# Reshaping a minibinder against a DUF86 protein

The starting design was a 94-residue minibinder that laid its first helix across a largely helical surface of its target, a DUF86 domain-containing protein from Pseudomonadota.

Target sequence: MTLKTSNRLPDYLDHMRQAIADAQTFTEGMSPADFMQDRRTQQAVVMSLIVLGEAATKVMDQFPDFAASHAEIPWRNMRGMRNRIAHGYFDINLEVVWDTVQTALPALKNQLGALRPN

Starting design: SKKEQSQVDFAIRMFMFVILTNEVARILNENPDGNFSVDTVEQGFKNIDGFKDKLKEMIEAGGFSEEDKKGFAEEEAKVKKLVKLYKKLKKLNQ

Modelled complex:
């Protein structure tokens, strides 16, 4: 018997927050030049973006009313990003990945923080 | 491939375009009295414009779906509304 009292929404939101934190941690102290020469970090950051988009997809699929009530979060764009990275991973533009970590992820972190009821 | 790289690049840039636009929107909407940093908002618009211009260039070069074009056009329209709002709020701080 499957209990319906389990709410996976906090888990998916935590996965999004952790993916952002991981990407920021992985690049901490690096210059753009360091990142462009560090294949391990590049792959870890790209994986963090995939995790972010997968978690956003889970929220869209399983909690569509929540996603609709928080349109300030770009749910569709994160899903689109995950899908395209999965098909074009080895051809990814690393300069754009670096810019994502430095500018978009801090802004998204703030937007996710604003989801609180108060 | 070049086609796959362009698709990934577009998706990441659209993600960034939307995120940066929403952040400026948040700042303006949360400060209707104009109590915000003009330098921060103007830097935000400069960053947005960089992504907007590149995305428009990519769309004009071709190879993107009607859904992609519609998503870009919708976001471009949001930016135009934010510029108008910003100009209005900036005048209130004169």
């Amino acid at each position: 018997m499957t209990l319906k009292t389990s709410n996976r929404l906090p888990d998916y939101l935590d996965h999004m927050r952790q993916a952002i934190a991981d990407a920021q941690t992985f690049t901490e102290g690096m210059s753009p030049a360091d990142f462009m020469q560090d294949r391990r970090t590049q792959q870890a950051v790209v994986m963090s973006l995939i995790v972010l988009g997968e978690a956003a997809t889970k929220v869209m699929d399983q909690f569509p009313d929540f996603a609709a009530s928080h349109a300030e979060i770009p749910w569709r764009n994160m899903r689109g990003m995950r899908n395209r990275i999965a098909h074009g991973y080895f051809d990814i533009n690393l300069e754009v990945v670096w810019d994502t970590v430095q500018t978009a992820l801090p802004a998204l972190k703030n937007q996710l923080g604003a989801l609180r009821p108060n | 491939s070049k086609k796959e790289q362009s698709q990934v690049d577009f998706a990441i840039r659209m993600f960034m375009f939307v995120i940066l636009t929403n952040e400026v929107a948040r700042i303006l909407n949360e400060n209707p009295d104009g109590n915000f940093s003009v330098d921060t908002v103007e830097q935000g618009f400069k960053n947005i414009d960089g992504f907007k211009d590149k995305l428009k260039e990519m769309i004009e070069a071709g190879g993107f779906s009607e859904e992609d074009k519609k998503g870009f056009a919708e976001e471009e329209a949001k930016v135009k509304k934010l510029v108008k709002l910003y100009k209005k709020l900036k005048k209130l701080n004169q």

In the middle of that helix, the binder's V8, I12 and F15 covered a hydrophobic strip that included the target's M78, M81, I85, I92, V96 and L108. The binder's N-terminal end lay beside the target's D91 and N93, while its I19, N22 and E23 reached the region around the target's E72, P74 and A107. From the third helix, binder D68 formed a salt bridge with target R84.

All structures and outcomes here were computed, and none has been confirmed by experiment.

## N22Y and E23D

With N22Y and E23D swapped in together, predicted binding was weaker than for the starting design. Y22 still leaned on the target's E72 but lost the hydrogen bond that asparagine had made to its backbone, while D23 kept the contact with target A107. The missing bond is a plausible cause, though the swaps were not tested separately. Neither was kept.

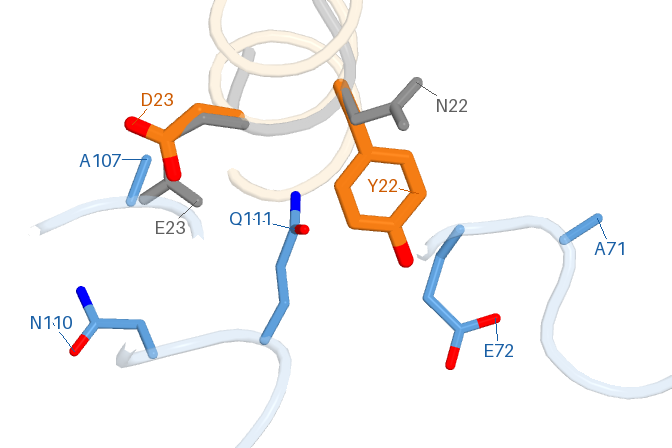
N22Y and E23D beside target A71, E72, A107, N110 and Q111, with old side chains in gray, new ones in orange and target residues in blue. Here and below, any dashes link polar atoms that lie close in one sampled model; the discussion ignores those that don't recur across predictions.

## I19T

The I19T swap improved the modelled interface greatly, making this the best design so far. Threonine gave up isoleucine's contact with target P74 but stayed against A104, A107 and L108, and its backbone still bonded to target Q111. Elsewhere, the backbone of binder Q7 gained a hydrogen bond to target R84, and binder D9 lost its bond to target N93. Such distant changes suggest that the smaller side chain let the helix settle differently.

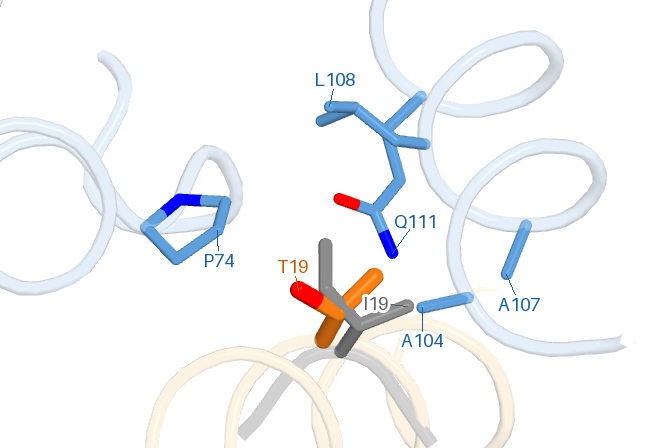
I19T among target P74, A104, A107, L108 and Q111.

## F10Y

Adding F10Y left predicted binding about the same, so it was not carried forward. Either ring only grazed the target's R84, leaving the new hydroxyl little to do. Hydrogen bonds from binder Q5 to target D91 and from binder Q7 to target R84 disappeared at no evident cost.

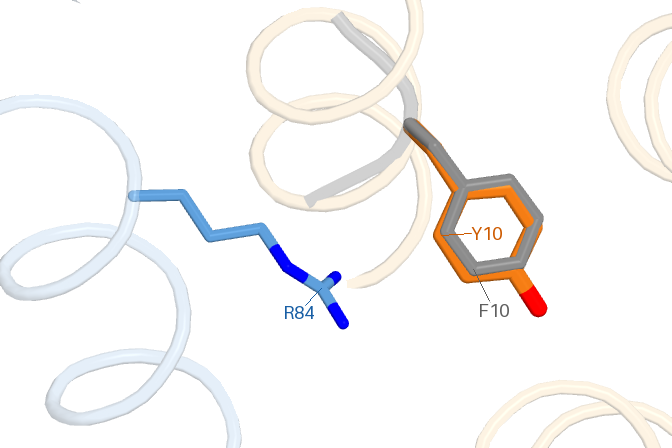
F10Y next to target R84.

## M14F

The calculation was indifferent to M14F, and methionine stayed. Both side chains merely brushed the target's N77, which suggests that extra hydrophobic bulk here has little to cover. Binder I12 picked up a contact with target I85, while binder Q7 lost its backbone bond to target R84.

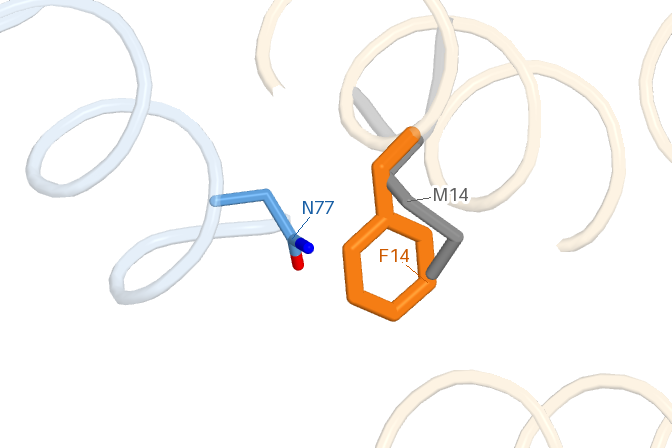
M14F next to target N77.

## D9N

D9N was computed to be favorable and joined I19T in the best design so far. The aspartate had only skimmed the target's N93 and V96, whereas asparagine hydrogen-bonded to the target backbone at D91 and N93 and rested against I92 and N93. An amide can donate hydrogen bonds that a carboxylate cannot, and it brings no negative charge near the target's D91, so both properties may have helped.

The neighbors shifted too. Binder E4 and Q7 gained hydrogen bonds to target N93 and R84 respectively, while binder S1 and Q5 let go of target D91.

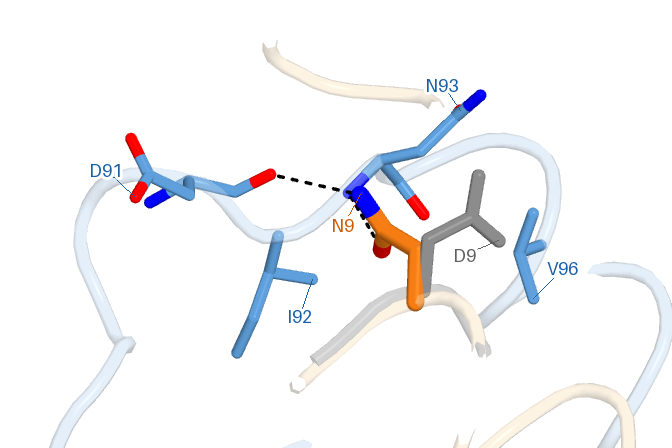
D9N with target D91, I92, N93 and V96.

## A11I

A11I made no real difference to predicted binding and was set aside. Alanine had touched the target's R84, and isoleucine reached G80 and M81 as well. However, target R84 lost its backbone bond from binder Q7 and its salt bridge with binder D68, so gains and losses may have cancelled.

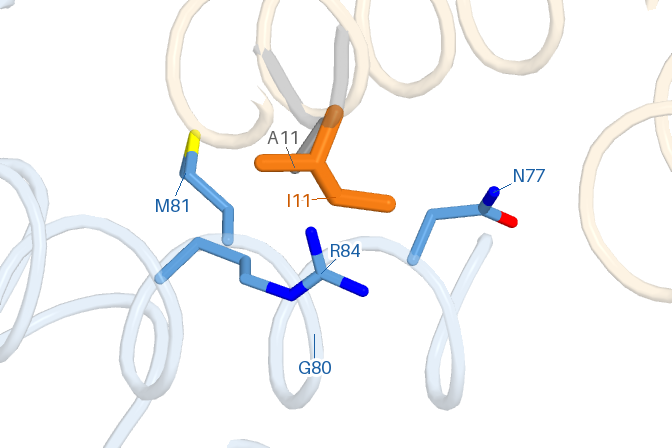
A11I facing target N77, G80, M81 and R84.

## V8H and A11Y

The design carrying V8H and A11Y was far less likely to bind, by the model, and both swaps were dropped. Valine had nestled among the target's R84, I85, G88, D91 and I92, but histidine kept only R84 and G88. Y11, for all its size, touched just target R84, and binder E4 and Q7 lost their hydrogen bonds to the target. A polar ring probably suits the valine's hydrophobic niche poorly, although crowding by the tyrosine could also be responsible.

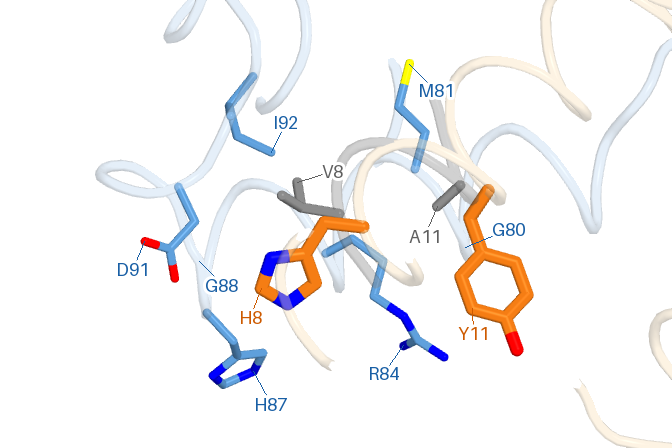
V8H and A11Y with target G80, M81, R84, H87, G88, D91 and I92.

## N9L and I12W

Pairing N9L with I12W made the modelled interface deteriorate sharply, so neither was retained. Leucine touched the target's N93 and V96 but could not replace asparagine's hydrogen bonds to the backbone. Tryptophan kept isoleucine's contacts with target M81 and V96, added L49, I85, V97 and T100, and hydrogen-bonded to T100. That wider reach did not rescue the design. The lost bonds at position 9 may explain why, or the large ring may have disturbed the seating of the helix.

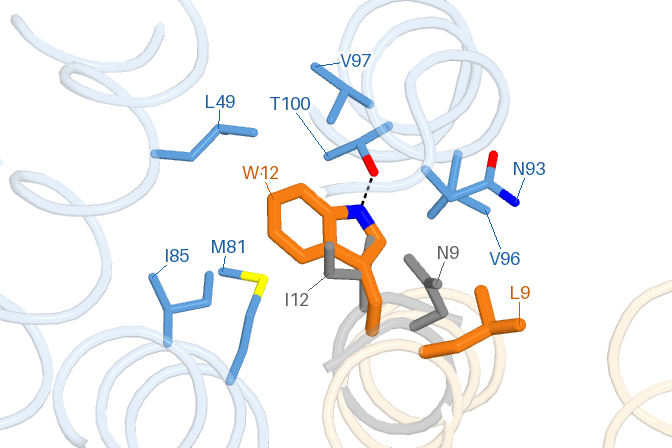
I12W and N9L among target L49, M81, I85, N93, V96, V97 and T100.

## V18A

Predicted binding held steady with V18A, and valine remained in place. Alanine kept the contact with the target's N77 and lost the one with P74, which apparently contributed little.

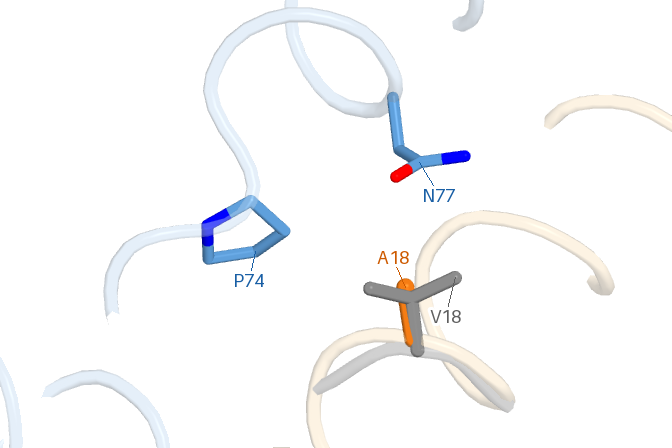
V18A beside target P74 and N77.

## Q7E

Q7E was computed to be neutral and was not adopted. Glutamine had lain along the target's R84, hydrogen-bonding to it through both side chain and backbone. Glutamate replaced all this with a salt bridge, seemingly an equally good way to engage the arginine.

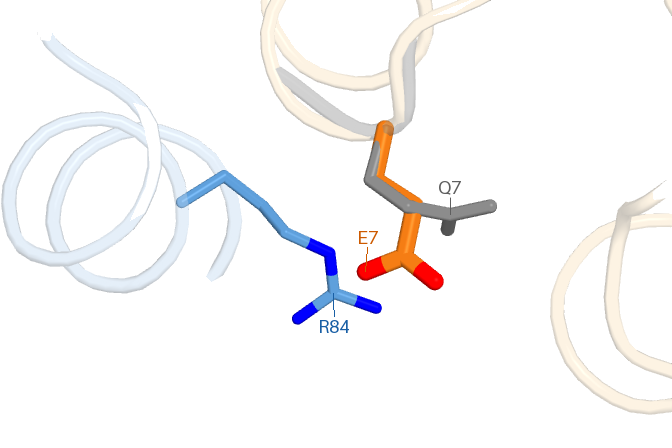
Q7E facing target R84.

## N22K

With N22K, the design was about as likely to bind as before, by the model, so asparagine stayed. Lysine moved the hydrogen bond from the backbone of target E72 to that of A71 and stretched along E72, I73 and P74. Binder V18 meanwhile lost touch with target P74, making this look like an even trade.

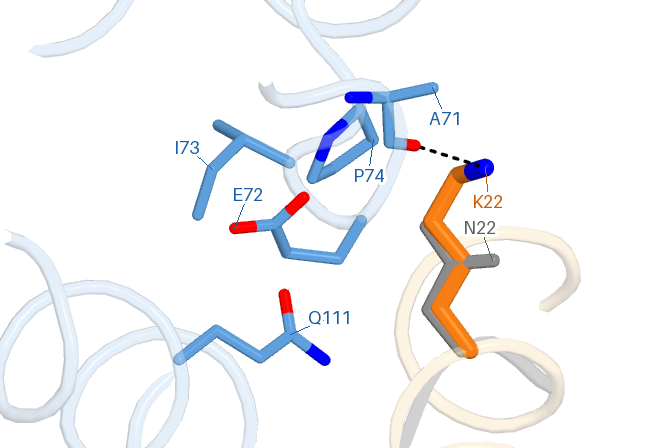
N22K with target A71, E72, I73, P74 and Q111.

## E30D

E30D left the modelled interface essentially unchanged and was not kept. Neither acid made a lasting contact with the target from this far along the first helix.

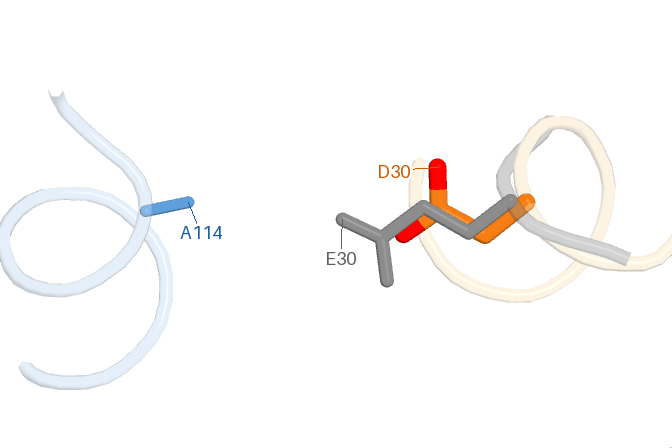
E30D shown with target A114.

## E23T and E67T

The combination of E23T and E67T was disfavored by the calculation and discarded. Binder E23 had touched the target's A107 and hydrogen-bonded to N110, whereas threonine bonded to Q111 instead. On the binder's third helix, E67T removed a salt bridge with target R76. Binder F15 also exchanged a contact with target N77 for one with A104. Losing either glutamate's reach or charge could account for the decline.

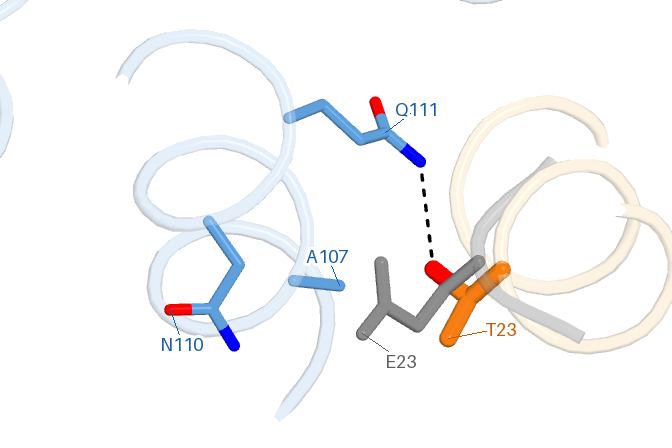
E23T near target A107, N110 and Q111.

## N9W

Predicted binding was much weaker with N9W, and asparagine was retained. Tryptophan spread over the target's I92, N93, V96 and V97 but made none of the bonds to the backbone. Binder V8 also came away from target D91 and I92, and binder E4 lost its bond to target N93. Together with the aspartate and leucine designs, this suggests that position 9 rewards a compact hydrogen-bond donor over charge or hydrophobic area.

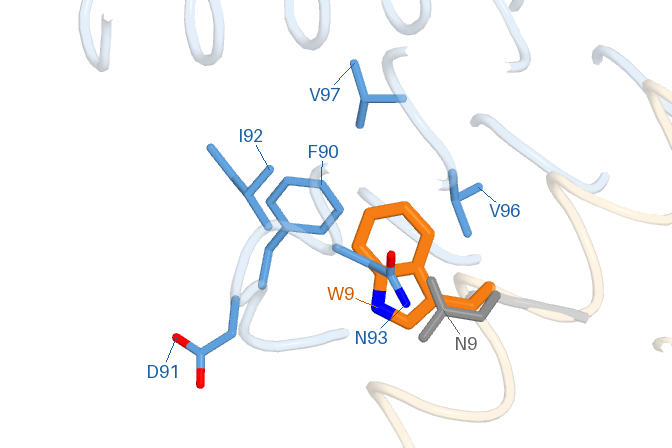
N9W with target F90, D91, I92, N93, V96 and V97.

## M16A and G44L

M16A and G44L together were favored by the calculation, and both entered the best design so far. Methionine had spanned the target's D99, T100 and A104, while alanine touched only T100. Although binder E4 lost its bond to target N93, other residues gained ground: binder I12 reached target T100, F15 reached target L52, and L20 reached target A104.

Position 44, on the binder's second helix, had no persistent target contact before or after. Alanine may have let the first helix sit closer, and leucine, a better helix former than glycine, may have steadied the fold. Neither swap can be credited alone.

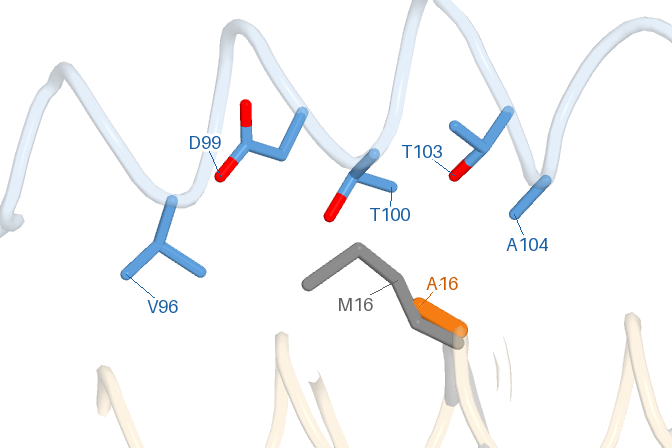
M16A facing target V96, D99, T100, T103 and A104.

## Q5Y

Q5Y had no appreciable effect on predicted binding and was left out. Glutamine had rested against the target's D91, and tyrosine found no stable partner, so that contact seems dispensable.

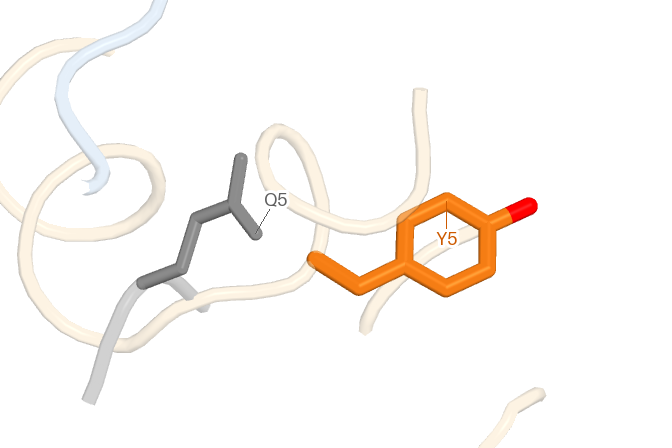
Q5Y, with the old binder laid onto the new pose and no target residue close enough to draw.

## Q5F

Q5F was neither favored nor disfavored by the calculation, and glutamine stayed. Phenylalanine also gave up the contact with target D91, while binder E67 formed a salt bridge with target R76. With or without a hydroxyl, a ring here appeared to offer the interface nothing.

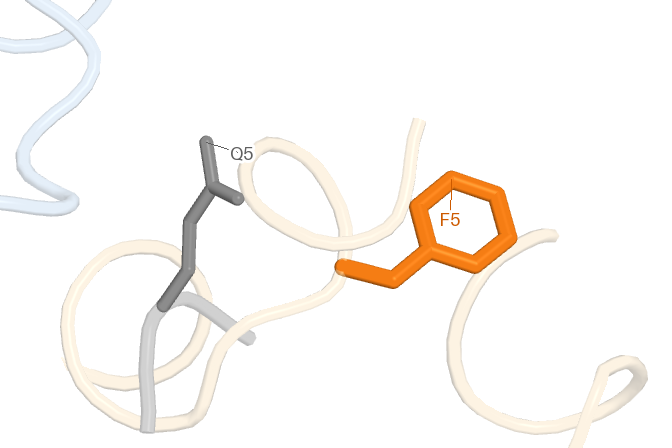
Q5F, with the old binder overlaid on the new pose and no target residue near enough to show.

## D68I

The modelled interface fared about the same with D68I, which was not taken up. By this stage the binder's aspartate only brushed target R84, so there was probably little to lose. Isoleucine made no lasting target contact, and binder V8 slipped away from target G88.

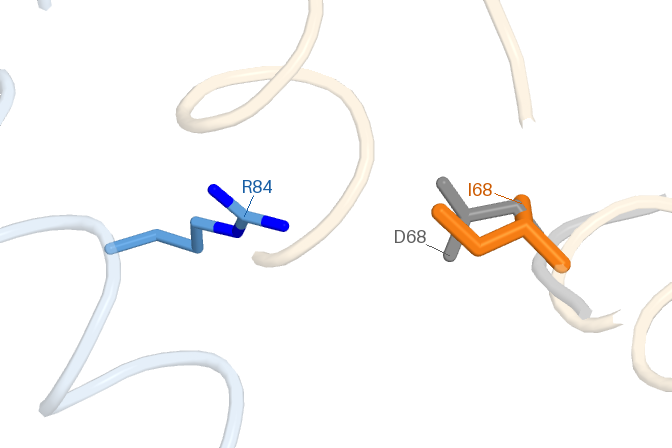
D68I shown with target R84.

## The best design overall

The best design carried D9N, M16A, I19T and G44L. Its predicted binding was far stronger than that of the starting design, and its interface was modelled with confidence.

Final sequence: SKKEQSQVNFAIRMFAFVTLTNEVARILNENPDGNFSVDTVEQLFKNIDGFKDKLKEMIEAGGFSEEDKKGFAEEEAKVKKLVKLYKKLKKLNQ

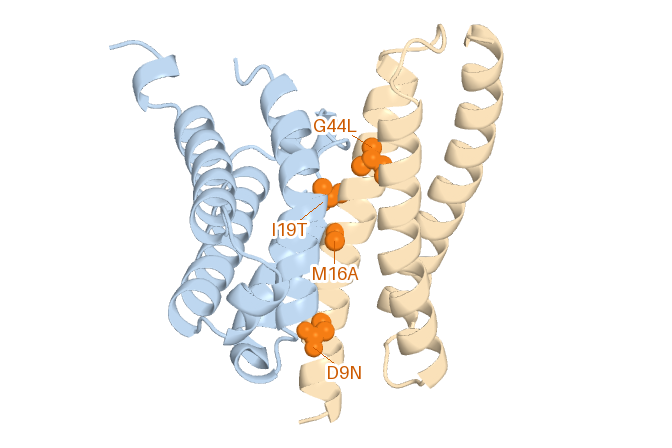
The whole final complex, with the target in pale blue, the binder in pale orange and the side chains that differ from the start as orange spheres.

## What this target wants from a binder

The predictions favor a helix with a close-fitting hydrophobic face. Binder V8 sits by the target's I85, G88 and I92, binder I12 covers target M81, V96 and T100, and binder F15 fills a broad patch that includes target L52, M78, L105 and L108. F15 was never swapped, so its importance is inferred from contacts alone.

Beside that core, the clearest computed preferences are asparagine at binder position 9, bonding to the target backbone at D91 and N93, and threonine over isoleucine at 19. Alanine at 16 was favored in company with leucine at 44. At the rim, glutamine or glutamate at binder position 7 can engage target R84, and asparagine or lysine at 22 can bond to the target's A71–E72 loop. Glutamate at 23 looks worth keeping, though it was only ever replaced alongside another swap.

The predictions argue against tryptophan at position 9 and against the bulkier pairs V8H with A11Y and N9L with I12W. Single swaps at binder positions 5, 10, 14, 18, 30 and 68 changed little. On this modelled surface, compact side chains and well-placed hydrogen bonds did more than added bulk.